# Designing a minibinder against a Micromonosporaceae GNAT family acetyltransferase

The target was a GNAT family N-acetyltransferase from Micromonosporaceae, possibly one domain of the full protein. Its site comprised an exposed β-strand near the N-terminus, together with neighbouring loops and helices. The binder was a 63-residue miniprotein with a β-sheet and a helix.

Target sequence: MTDTVPSYEIEQWSRLAVEARIDELAEIYAEVYSEPPYDSGELWSRSVFVDRTRRQARREGFSFLAARVGHQVVGFSFGLPFAEGSWWAGDATEPPAELRAASKFAVIELLVRKRWRRLGIGHQLMNGLLSGRTERYAILTAVPNADARRLYERWGWVQTGTAQHSPESPVLDALALLLPSAAEP

Starting binder sequence: LSFDTPEGRYAIDFLEDDRVALAHSYFSEKRGKNKLLVQVVPERELLSRIASAIEWVKRKVAQ

Predicted starting complex, target first:
């Protein structure tokens, strides 16, 4: 019998590592999005995730972190820069002009396998993804009744409005976080 | 809450049920890269887990 402390590692992955292990990531994605409130909706399908993530991994500025326990991936996060003047597609609340104009980093995915939650993994994945960013803001969208929605506010994120990416999509909360680089002269 | 030592950077994230996530990032010369290891411990064990790092900081401040 050992006095084993729960522990995990956070590591950055290259595009090649993401591509090589995309099926493992897709398995985690599908399991997470089978839970309420997502309930395996078509928008949360494995094939949509794989196709989208392969495209996003090729884009400049793609950044990906994995949380591991041993060789097992137990969570991951990734994001992409949004150009100045860009905002969420579809029917989205117009942001304040300063936010619209600013450089932004979009957090696209942040997920943790259910059995590995409440160990701070999500927060570490978020902090690691945003650490050292030079953009003025980070932005994300979240399902209003998902557990993660309350966590983002506790982490300092502020709601700017809503976004509905297509008529078939749910209405999401749009959130932003002012990044430390914004304090530069 | 974070601080730097010769053994790397420590960060503390307070969790539910009187636990903490103690994050230790450091450069691994054997692997030639930075590593981030996070351990989840009872809050009461925090000082014992980082005692040498705390003592090092205390010595530097006192000088």
């Amino acid at each position: 019998m050992t006095d084993t402390v729960p522990s995990y590692e956070i590591e950055q992955w290259s595009r090649l590592a993401v591509e090589a292990r995309i099926d493992e990531l897709a398995e985690i994605y599908a399991e997470v999005y089978s839970e309420p409130p997502y309930d395996s909706g078509e928008l949360w399908s494995r094939s949509v995730f794989v196709d989208r993530t392969r495209r996003q991994a090729r884009r400049e500025g793609f950044s990906f972190l994995a949380a591991r326990v041993g060789h097992q991936v137990v969570g991951f996060s990734f994001g992409l820069p949004f150009a100045e003047g860009s905002w969420w597609a579809g029917d989205a609340t117009e942001p304040p002009a300063e936010l619209r104009a600013a450089s932004k980093f979009a957090v696209i995915e942040l997920l943790v396998r259910k059995r590995w939650r409440r160990l701070g993994i999500g927060h570490q994945l978020m902090n690691g993804l945003l650490s050292g960013r030079t953009e003025r803001y980070a932005i994300l969208t979240a399902v209003p009744n998902a557990d993660a929605r309350r966590l983002y506010e506790r982490w300092g994120w502020v709601q700017t409005g809503t976004a509905q990416h297509s008529p078939e999509s749910p209405v999401l909360d749009a959130l932003a976080l002012l990044l430390p680089s914004a304090a530069e002269p | 809450l974070s601080f730097d030592t010769p053994e790397g950077r420590y960060a503390i994230d307070f969790l539910e049920d009187d636990r903490v996530a103690l994050a230790h990032s450091y450069f691994s010369e054997k692997r030639g890269k930075n590593k981030l290891l996070v351990q989840v411990v009872p809050e009461r064990e925090l000082l014992s887990r980082i005692a040498s790092a705390i003592e090092w900081v205390k010595r530097k401040v006192a000088q």

All structures were modelled, and every effect on binding was judged computationally from the predicted interface rather than measured. Each variant was made from the best design so far and compared with it.

In the starting model, the binder's fourth strand paired with the target's edge, its Leu36, Val38 and Val40 forming backbone hydrogen bonds with the target's Ile10, Tyr8 and Pro6, respectively. The binder's second and third strands reached the target's Arg118, Leu119 and His123.

## The paired strand and the sheet around it

The first variant combined Val38 to Thr with Arg49 to Phe. Besides pairing with the target's Tyr8, Val38 had packed against that residue and Gln124, while Arg49, in the binder's helix, had only grazed the target's Val5. The variant was a far poorer predicted binder, and it could not be placed reliably on the target. Threonine resembles valine in shape but carries a hydroxyl, which may have been costly in a packed position, although the helix mutation could also have contributed.

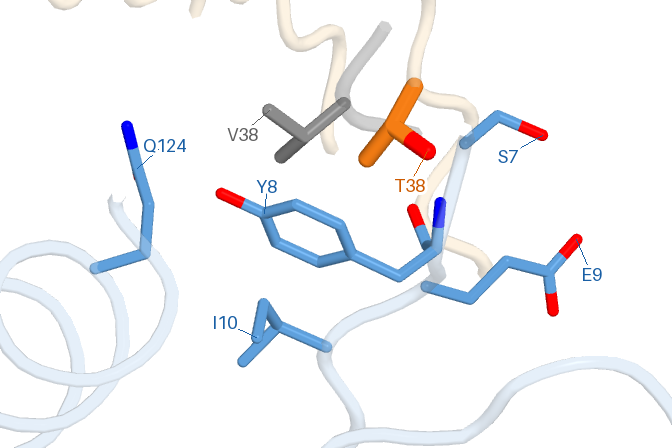
Val38 to Thr, overlaid on the earlier design's pose near the target's Tyr8, Ile10 and Gln124, with the old side chain in gray, the new one in orange and target residues in blue. Dashes in these pictures mark polar contacts in a single prediction; the text follows the consensus of the predictions, so the two can differ.

Phe3 to Val was then paired with Leu36 to Ile. Phe3 had made no consistent contact with the target, whereas Leu36 had both hydrogen-bonded to and packed against the target's Ile10. Predicted binding was essentially unchanged, and the starting design was retained. Ile36 preserved both interactions, Val3 stayed clear of the target, and the binder's Lys33 gained packing and a salt bridge with the target's Glu11. Position 36 appeared to accept either aliphatic isomer.

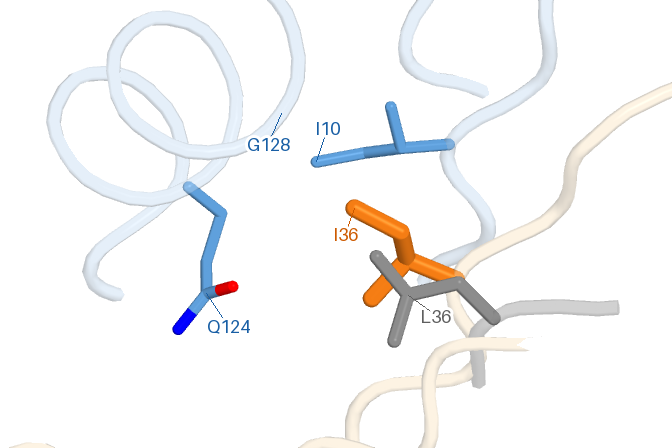
Leu36 to Ile, with the target's Ile10, Gln124 and Gly128.

The next mutation, His24 to Leu, altered a third-strand residue that had no regular contact with the target. It was predicted to weaken binding. Leu24 made no such contact either, so the interface offered no explanation, though an effect on the binder's own fold was possible.

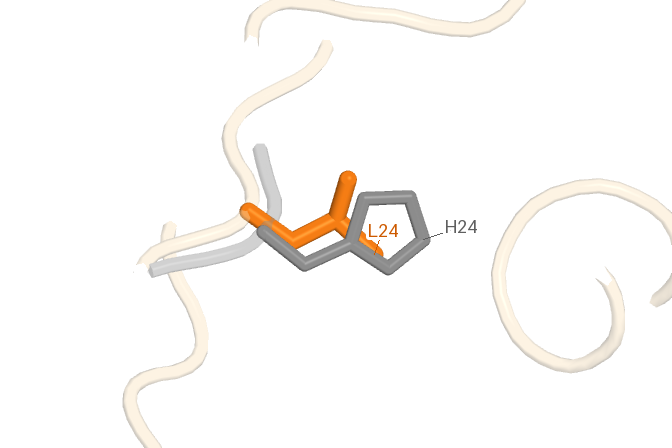
His24 to Leu, with no target residue near enough to be drawn.

At the end of the paired strand, Val41 to Phe was combined with Pro42 to Asp. Val41 had rested against the target's Val5, and Pro42 had made no lasting contact. The result was a poorer predicted binder. Phe41 only brushed Val5 and Asp42 found no partner, although the binder's Glu16 gained a salt bridge with the target's Arg154. The aromatic ring may have fitted this small hydrophobic contact less well than valine, or losing the proline may have loosened the end of the strand.

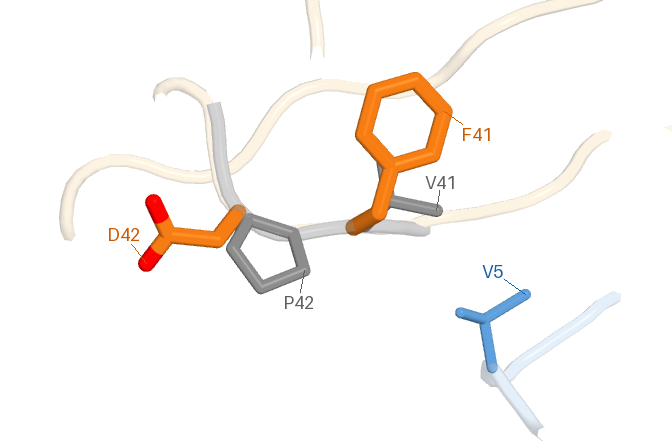
Val41 to Phe and Pro42 to Asp, with the target's Val5.

Another variant carried Ala23 to Asn and Leu37 to Gln. Both original residues had made only glancing contacts, Ala23 with the target's Gln124 and Leu37 with its Ser7, Tyr8 and Glu9. Binding was predicted to weaken sharply, and the model gave no dependable arrangement of the complex. Both mutations put polar amides in place of nonpolar side chains, which may have disturbed packing around the sheet, but their effects could not be separated.

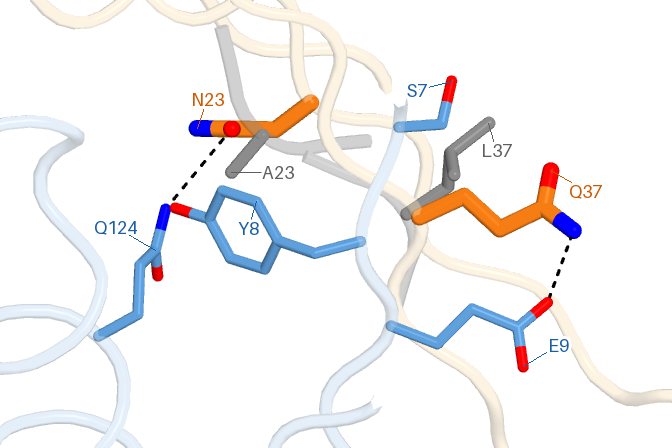
Leu37 to Gln and Ala23 to Asn, with the target's Ser7, Tyr8, Glu9 and Gln124.

## Charged contacts and the periphery

Lys35 to Arg changed a binder residue that had formed a salt bridge with the target's Glu9. This mutation was predicted to strengthen binding, and the variant became the best design so far. Arg35 kept the salt bridge, and the binder's Leu37 now packed against Glu9. Arginine's broad guanidinium group can engage a carboxylate in more ways than lysine's amine, which may have steadied this part of the pairing.

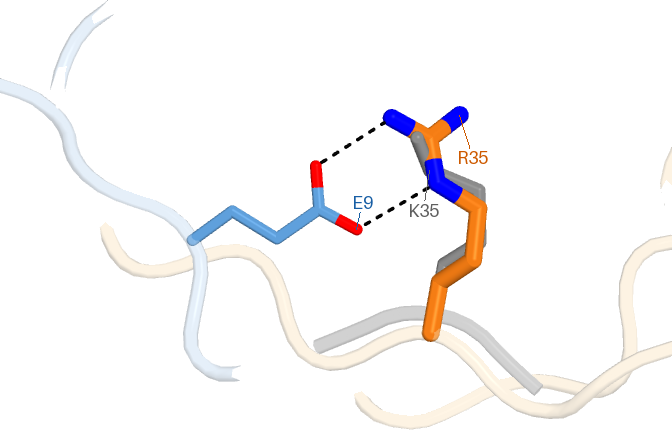
Lys35 to Arg, with the target's Glu9.

Glu16 to Asp, Arg19 to Tyr and Ala23 to Ile were introduced together. Glu16 had formed a salt bridge with the target's Arg118, and Arg19 had hydrogen-bonded to the backbone of Arg118 despite lying near its positive charge. Ala23 had lightly touched the target's Gln124. Predicted binding fell steeply, with no credible pose for the complex. A shorter acid, the loss of arginine's hydrogen bond and added bulk at position 23 were all plausible causes.

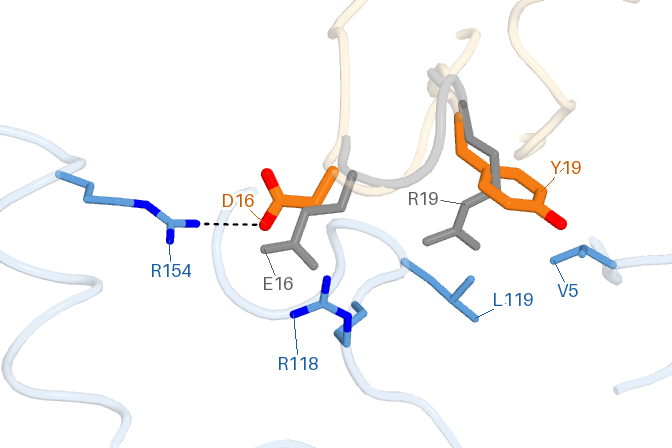
Arg19 to Tyr and Glu16 to Asp, with the target's Val5, Arg118, Leu119 and Arg154.

The following variant combined Glu7 to Asp, in a binder loop, with Ala53 to Phe and Glu55 to Ala, in the helix. None of the original residues had touched the target consistently. It was a better predicted binder, and all three mutations were carried forward. The new residues also stayed off the target, but contacts shifted elsewhere. The binder's Lys33 gained packing and a salt bridge with the target's Glu11, packing against the target's Gln124 passed from Val38 to Leu36, and the binder's Asp13 lost its hydrogen bond to the target's His123. These mixed changes did not clearly explain the gain, which may have arisen within the binder's fold.

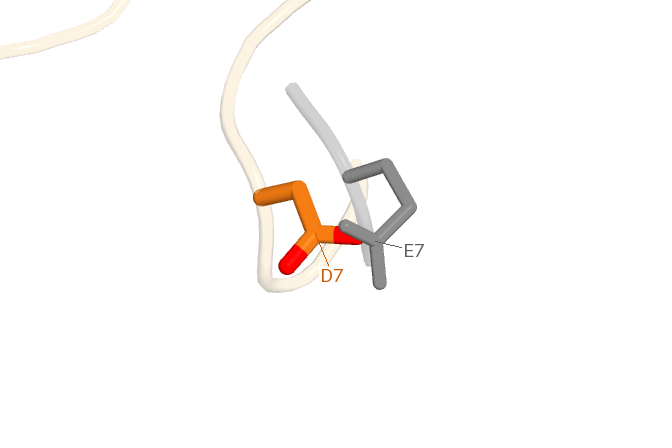
Glu7 to Asp, with no target residue within drawing range.

Asp17 to Tyr was next tested with Val40 to Met. Asp17 had formed a salt bridge with the target's Arg118, while Val40 had paired with the target's Pro6 and packed against its Leu119. The two mutations were predicted to weaken binding greatly, and the binder's placement became uncertain. Tyrosine removed a complementary charge, and methionine replaced a compact, strand-favoring side chain with a long, flexible one. Either might have been responsible.

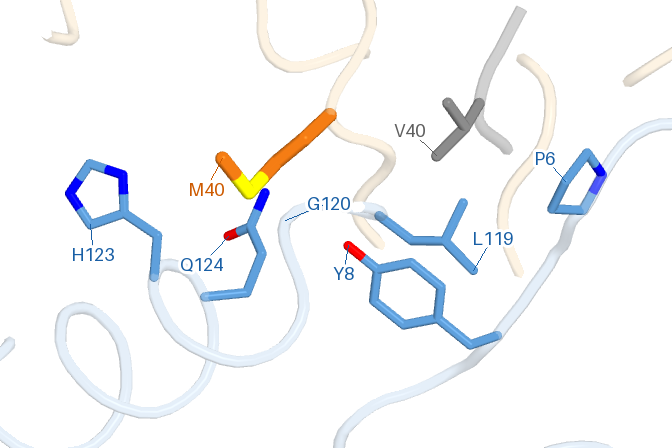
Val40 to Met, overlaid on the earlier design's pose, with the target's Pro6, Tyr8, Leu119, Gly120, His123 and Gln124.

## Side chains along the strand pairing

Asn34 to His was combined with Leu36 to Ile. Asn34 had made only slight contact with the target's Ile10, Glu11 and Gln12. Leu36 had paired with Ile10 and packed against it and Gln124. This variant was predicted to strengthen binding and became the best design so far. His34 formed a backbone hydrogen bond with the target's Gln12, extending the pairing, while Ile36 held on to Ile10 but not Gln124. The binder's Arg35 added a salt bridge with the target's Glu11, and the contacts of Asp13 with His123 and of Val38 with Gln124 returned. The longer pairing was a likely reason for the gain, although neither mutation was tested alone.

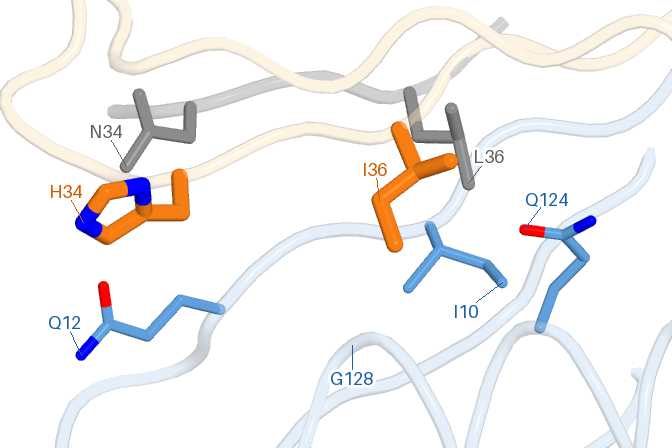
Leu36 to Ile and Asn34 to His, with the target's Ile10, Gln12, Gln124 and Gly128.

Leu37 to His replaced a side chain that had packed against the target's Glu9. It gave a much poorer predicted binder. His37 still packed there and even added a hydrogen bond to Glu9, but the binder's Gln39 and Val41 lost the target's Val5, and its Glu16 lost a salt bridge with the target's Arg154. The binder's Arg31 also came near the target's like-charged Arg68. The polar ring seemed to have shifted the binder, gaining a local bond at the expense of more distant contacts.

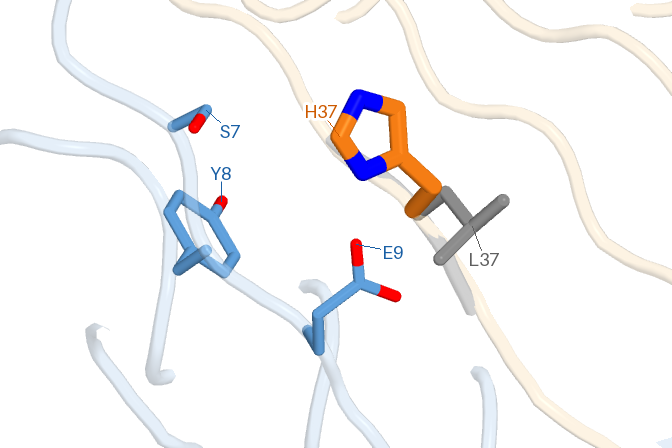
Leu37 to His, with the target's Ser7, Tyr8 and Glu9.

A further variant joined Val40 to Ile with Lys60 to Glu. Val40 had paired with the target's Pro6 and packed against Leu119, and Lys60, in the binder's helix, had made both packing contact and a salt bridge with the target's Glu9. Binding was predicted to weaken. Ile40 kept valine's contacts and also reached the target's Val5 and Tyr8, but Glu60 placed a negative charge beside Glu9. The binder's Lys33 lost its packing against the target's Glu11, and the salt bridges from Arg35 to Glu11 and from Glu16 to the target's Arg154 disappeared. Charge repulsion was the more obvious suspect, though a cost from the larger isoleucine could not be excluded.

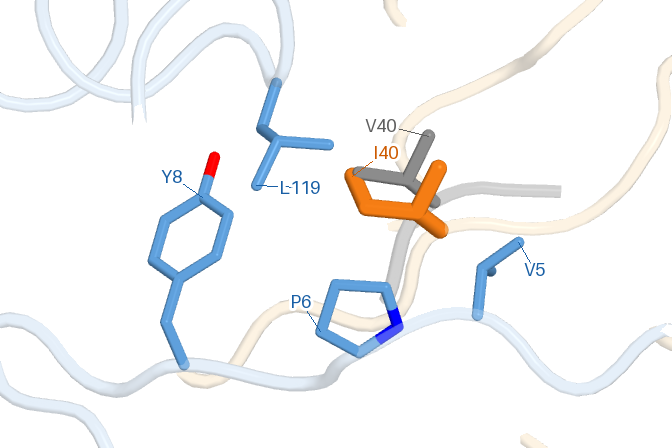
Val40 to Ile, with the target's Val5, Pro6, Tyr8 and Leu119.

Ile36 to Glu was tried alongside Gln39 to Val. Ile36 had paired with and packed against the target's Ile10, and Gln39 had lain against its Val5. The variant was a far poorer predicted binder. Both new residues kept those contacts, but the binder's Arg35 lost its salt bridge with the target's Glu11, and Val38 no longer packed against the target's Gln124. A carboxylate pressed against the hydrophobic Ile10 was probably unfavorable, although Val39 may have shared the blame.

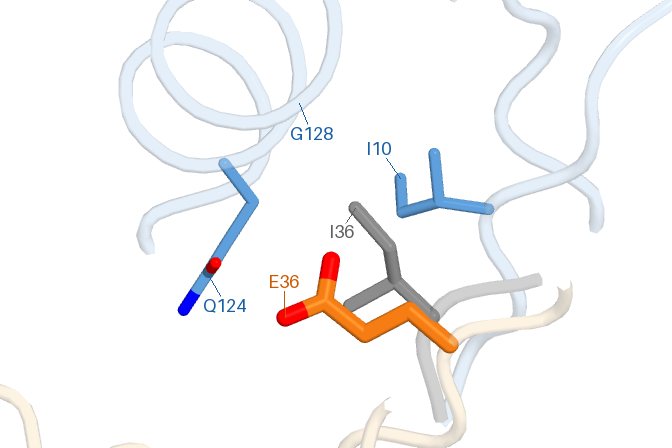
Ile36 to Glu, with the target's Ile10, Gln124 and Gly128.

## Contacts with the target's Arg118 and Glu9

Arg19 to Leu changed the binder residue that had hydrogen-bonded to the backbone of the target's Arg118. On its own, this mutation was predicted to weaken binding severely, leaving no trustworthy model of the complex. Leucine's side chain cannot donate a hydrogen bond, and the earlier variant containing Tyr19 had fared similarly. Both results suggested that arginine's reach and polar tip helped to fix the binder against this loop.

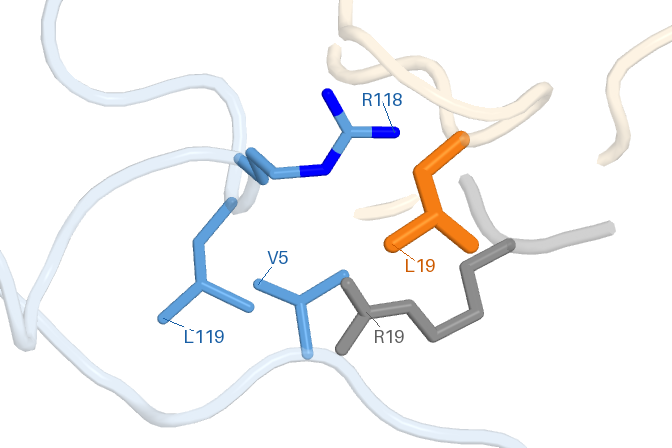
Arg19 to Leu, with the target's Val5, Arg118 and Leu119.

Leu37 to Ile returned to the side chain that had packed against the target's Glu9. The exchange produced a poorer predicted binder and was not kept. Ile37 only skimmed the target's Tyr8 and Glu9, perhaps because isoleucine branches closer to the backbone. Together with the larger losses in the histidine and glutamine variants, this suggested that both leucine's nonpolar character and its shape mattered here.

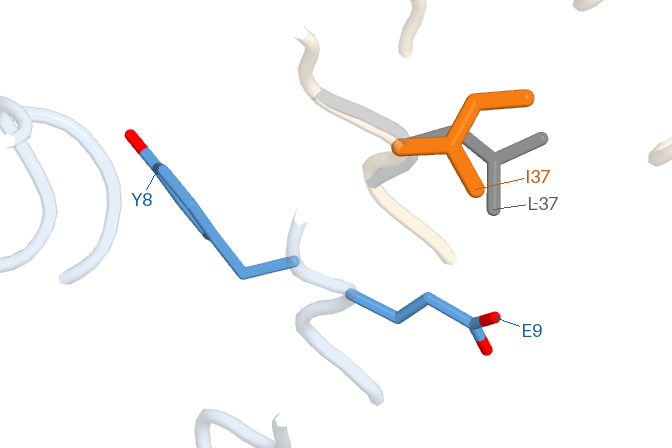
Leu37 to Ile, with the target's Tyr8 and Glu9.

## The resulting interface

The best design overall carried Glu7 to Asp, Asn34 to His, Lys35 to Arg, Leu36 to Ile, Ala53 to Phe and Glu55 to Ala. It was a far better predicted binder than the starting design, and its interface was modelled with confidence.

Final binder sequence: LSFDTPDGRYAIDFLEDDRVALAHSYFSEKRGKHRILVQVVPERELLSRIASFIAWVKRKVAQ

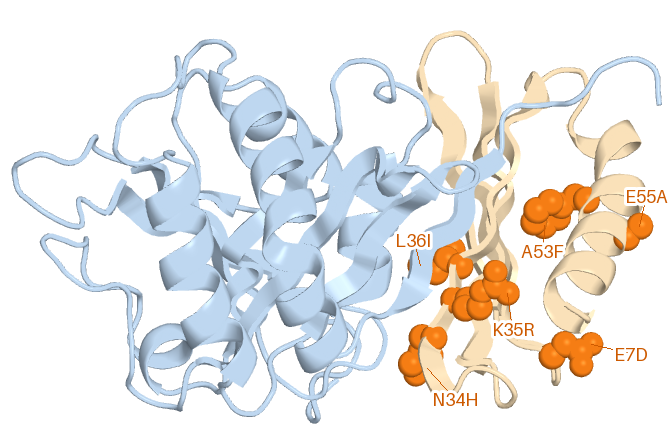
The whole final complex, with the target in pale blue, the binder in pale orange and side chains that differ from the start as orange spheres.

The predictions favored an extended strand pairing, in which binder positions 34, 36, 38 and 40 hydrogen-bonded to the backbone of the target's Gln12, Ile10, Tyr8 and Pro6. Histidine served at 34, and the other positions suited aliphatic side chains: isoleucine or leucine at 36 against the target's Ile10, valine at 38 against Tyr8 and Gln124, and valine at 40 against Leu119. Leucine was preferred at 37, against the target's Glu9, while the binder's Gln39 and Val41 covered the target's Val5.

Around this core, the predictions favored positive charge facing the target's Glu9 and Glu11, supplied by Arg35 and supported by Lys33 and Lys60. On the other flank, they favored keeping Arg19 for the backbone of the target's Arg118. The binder's Asp13, Leu15 and Glu16 completed that flank by meeting the target's His123, Leu119 and Arg154.

The predictions argued most directly against replacing the binder's Arg19, Leu37 or His24, even though His24 had no consistent target contact. Evidence from combined mutations also cautioned against polar or charged side chains at 36 and 38, larger ones at 23, 40 and 41, and negative charge near the target's Glu9.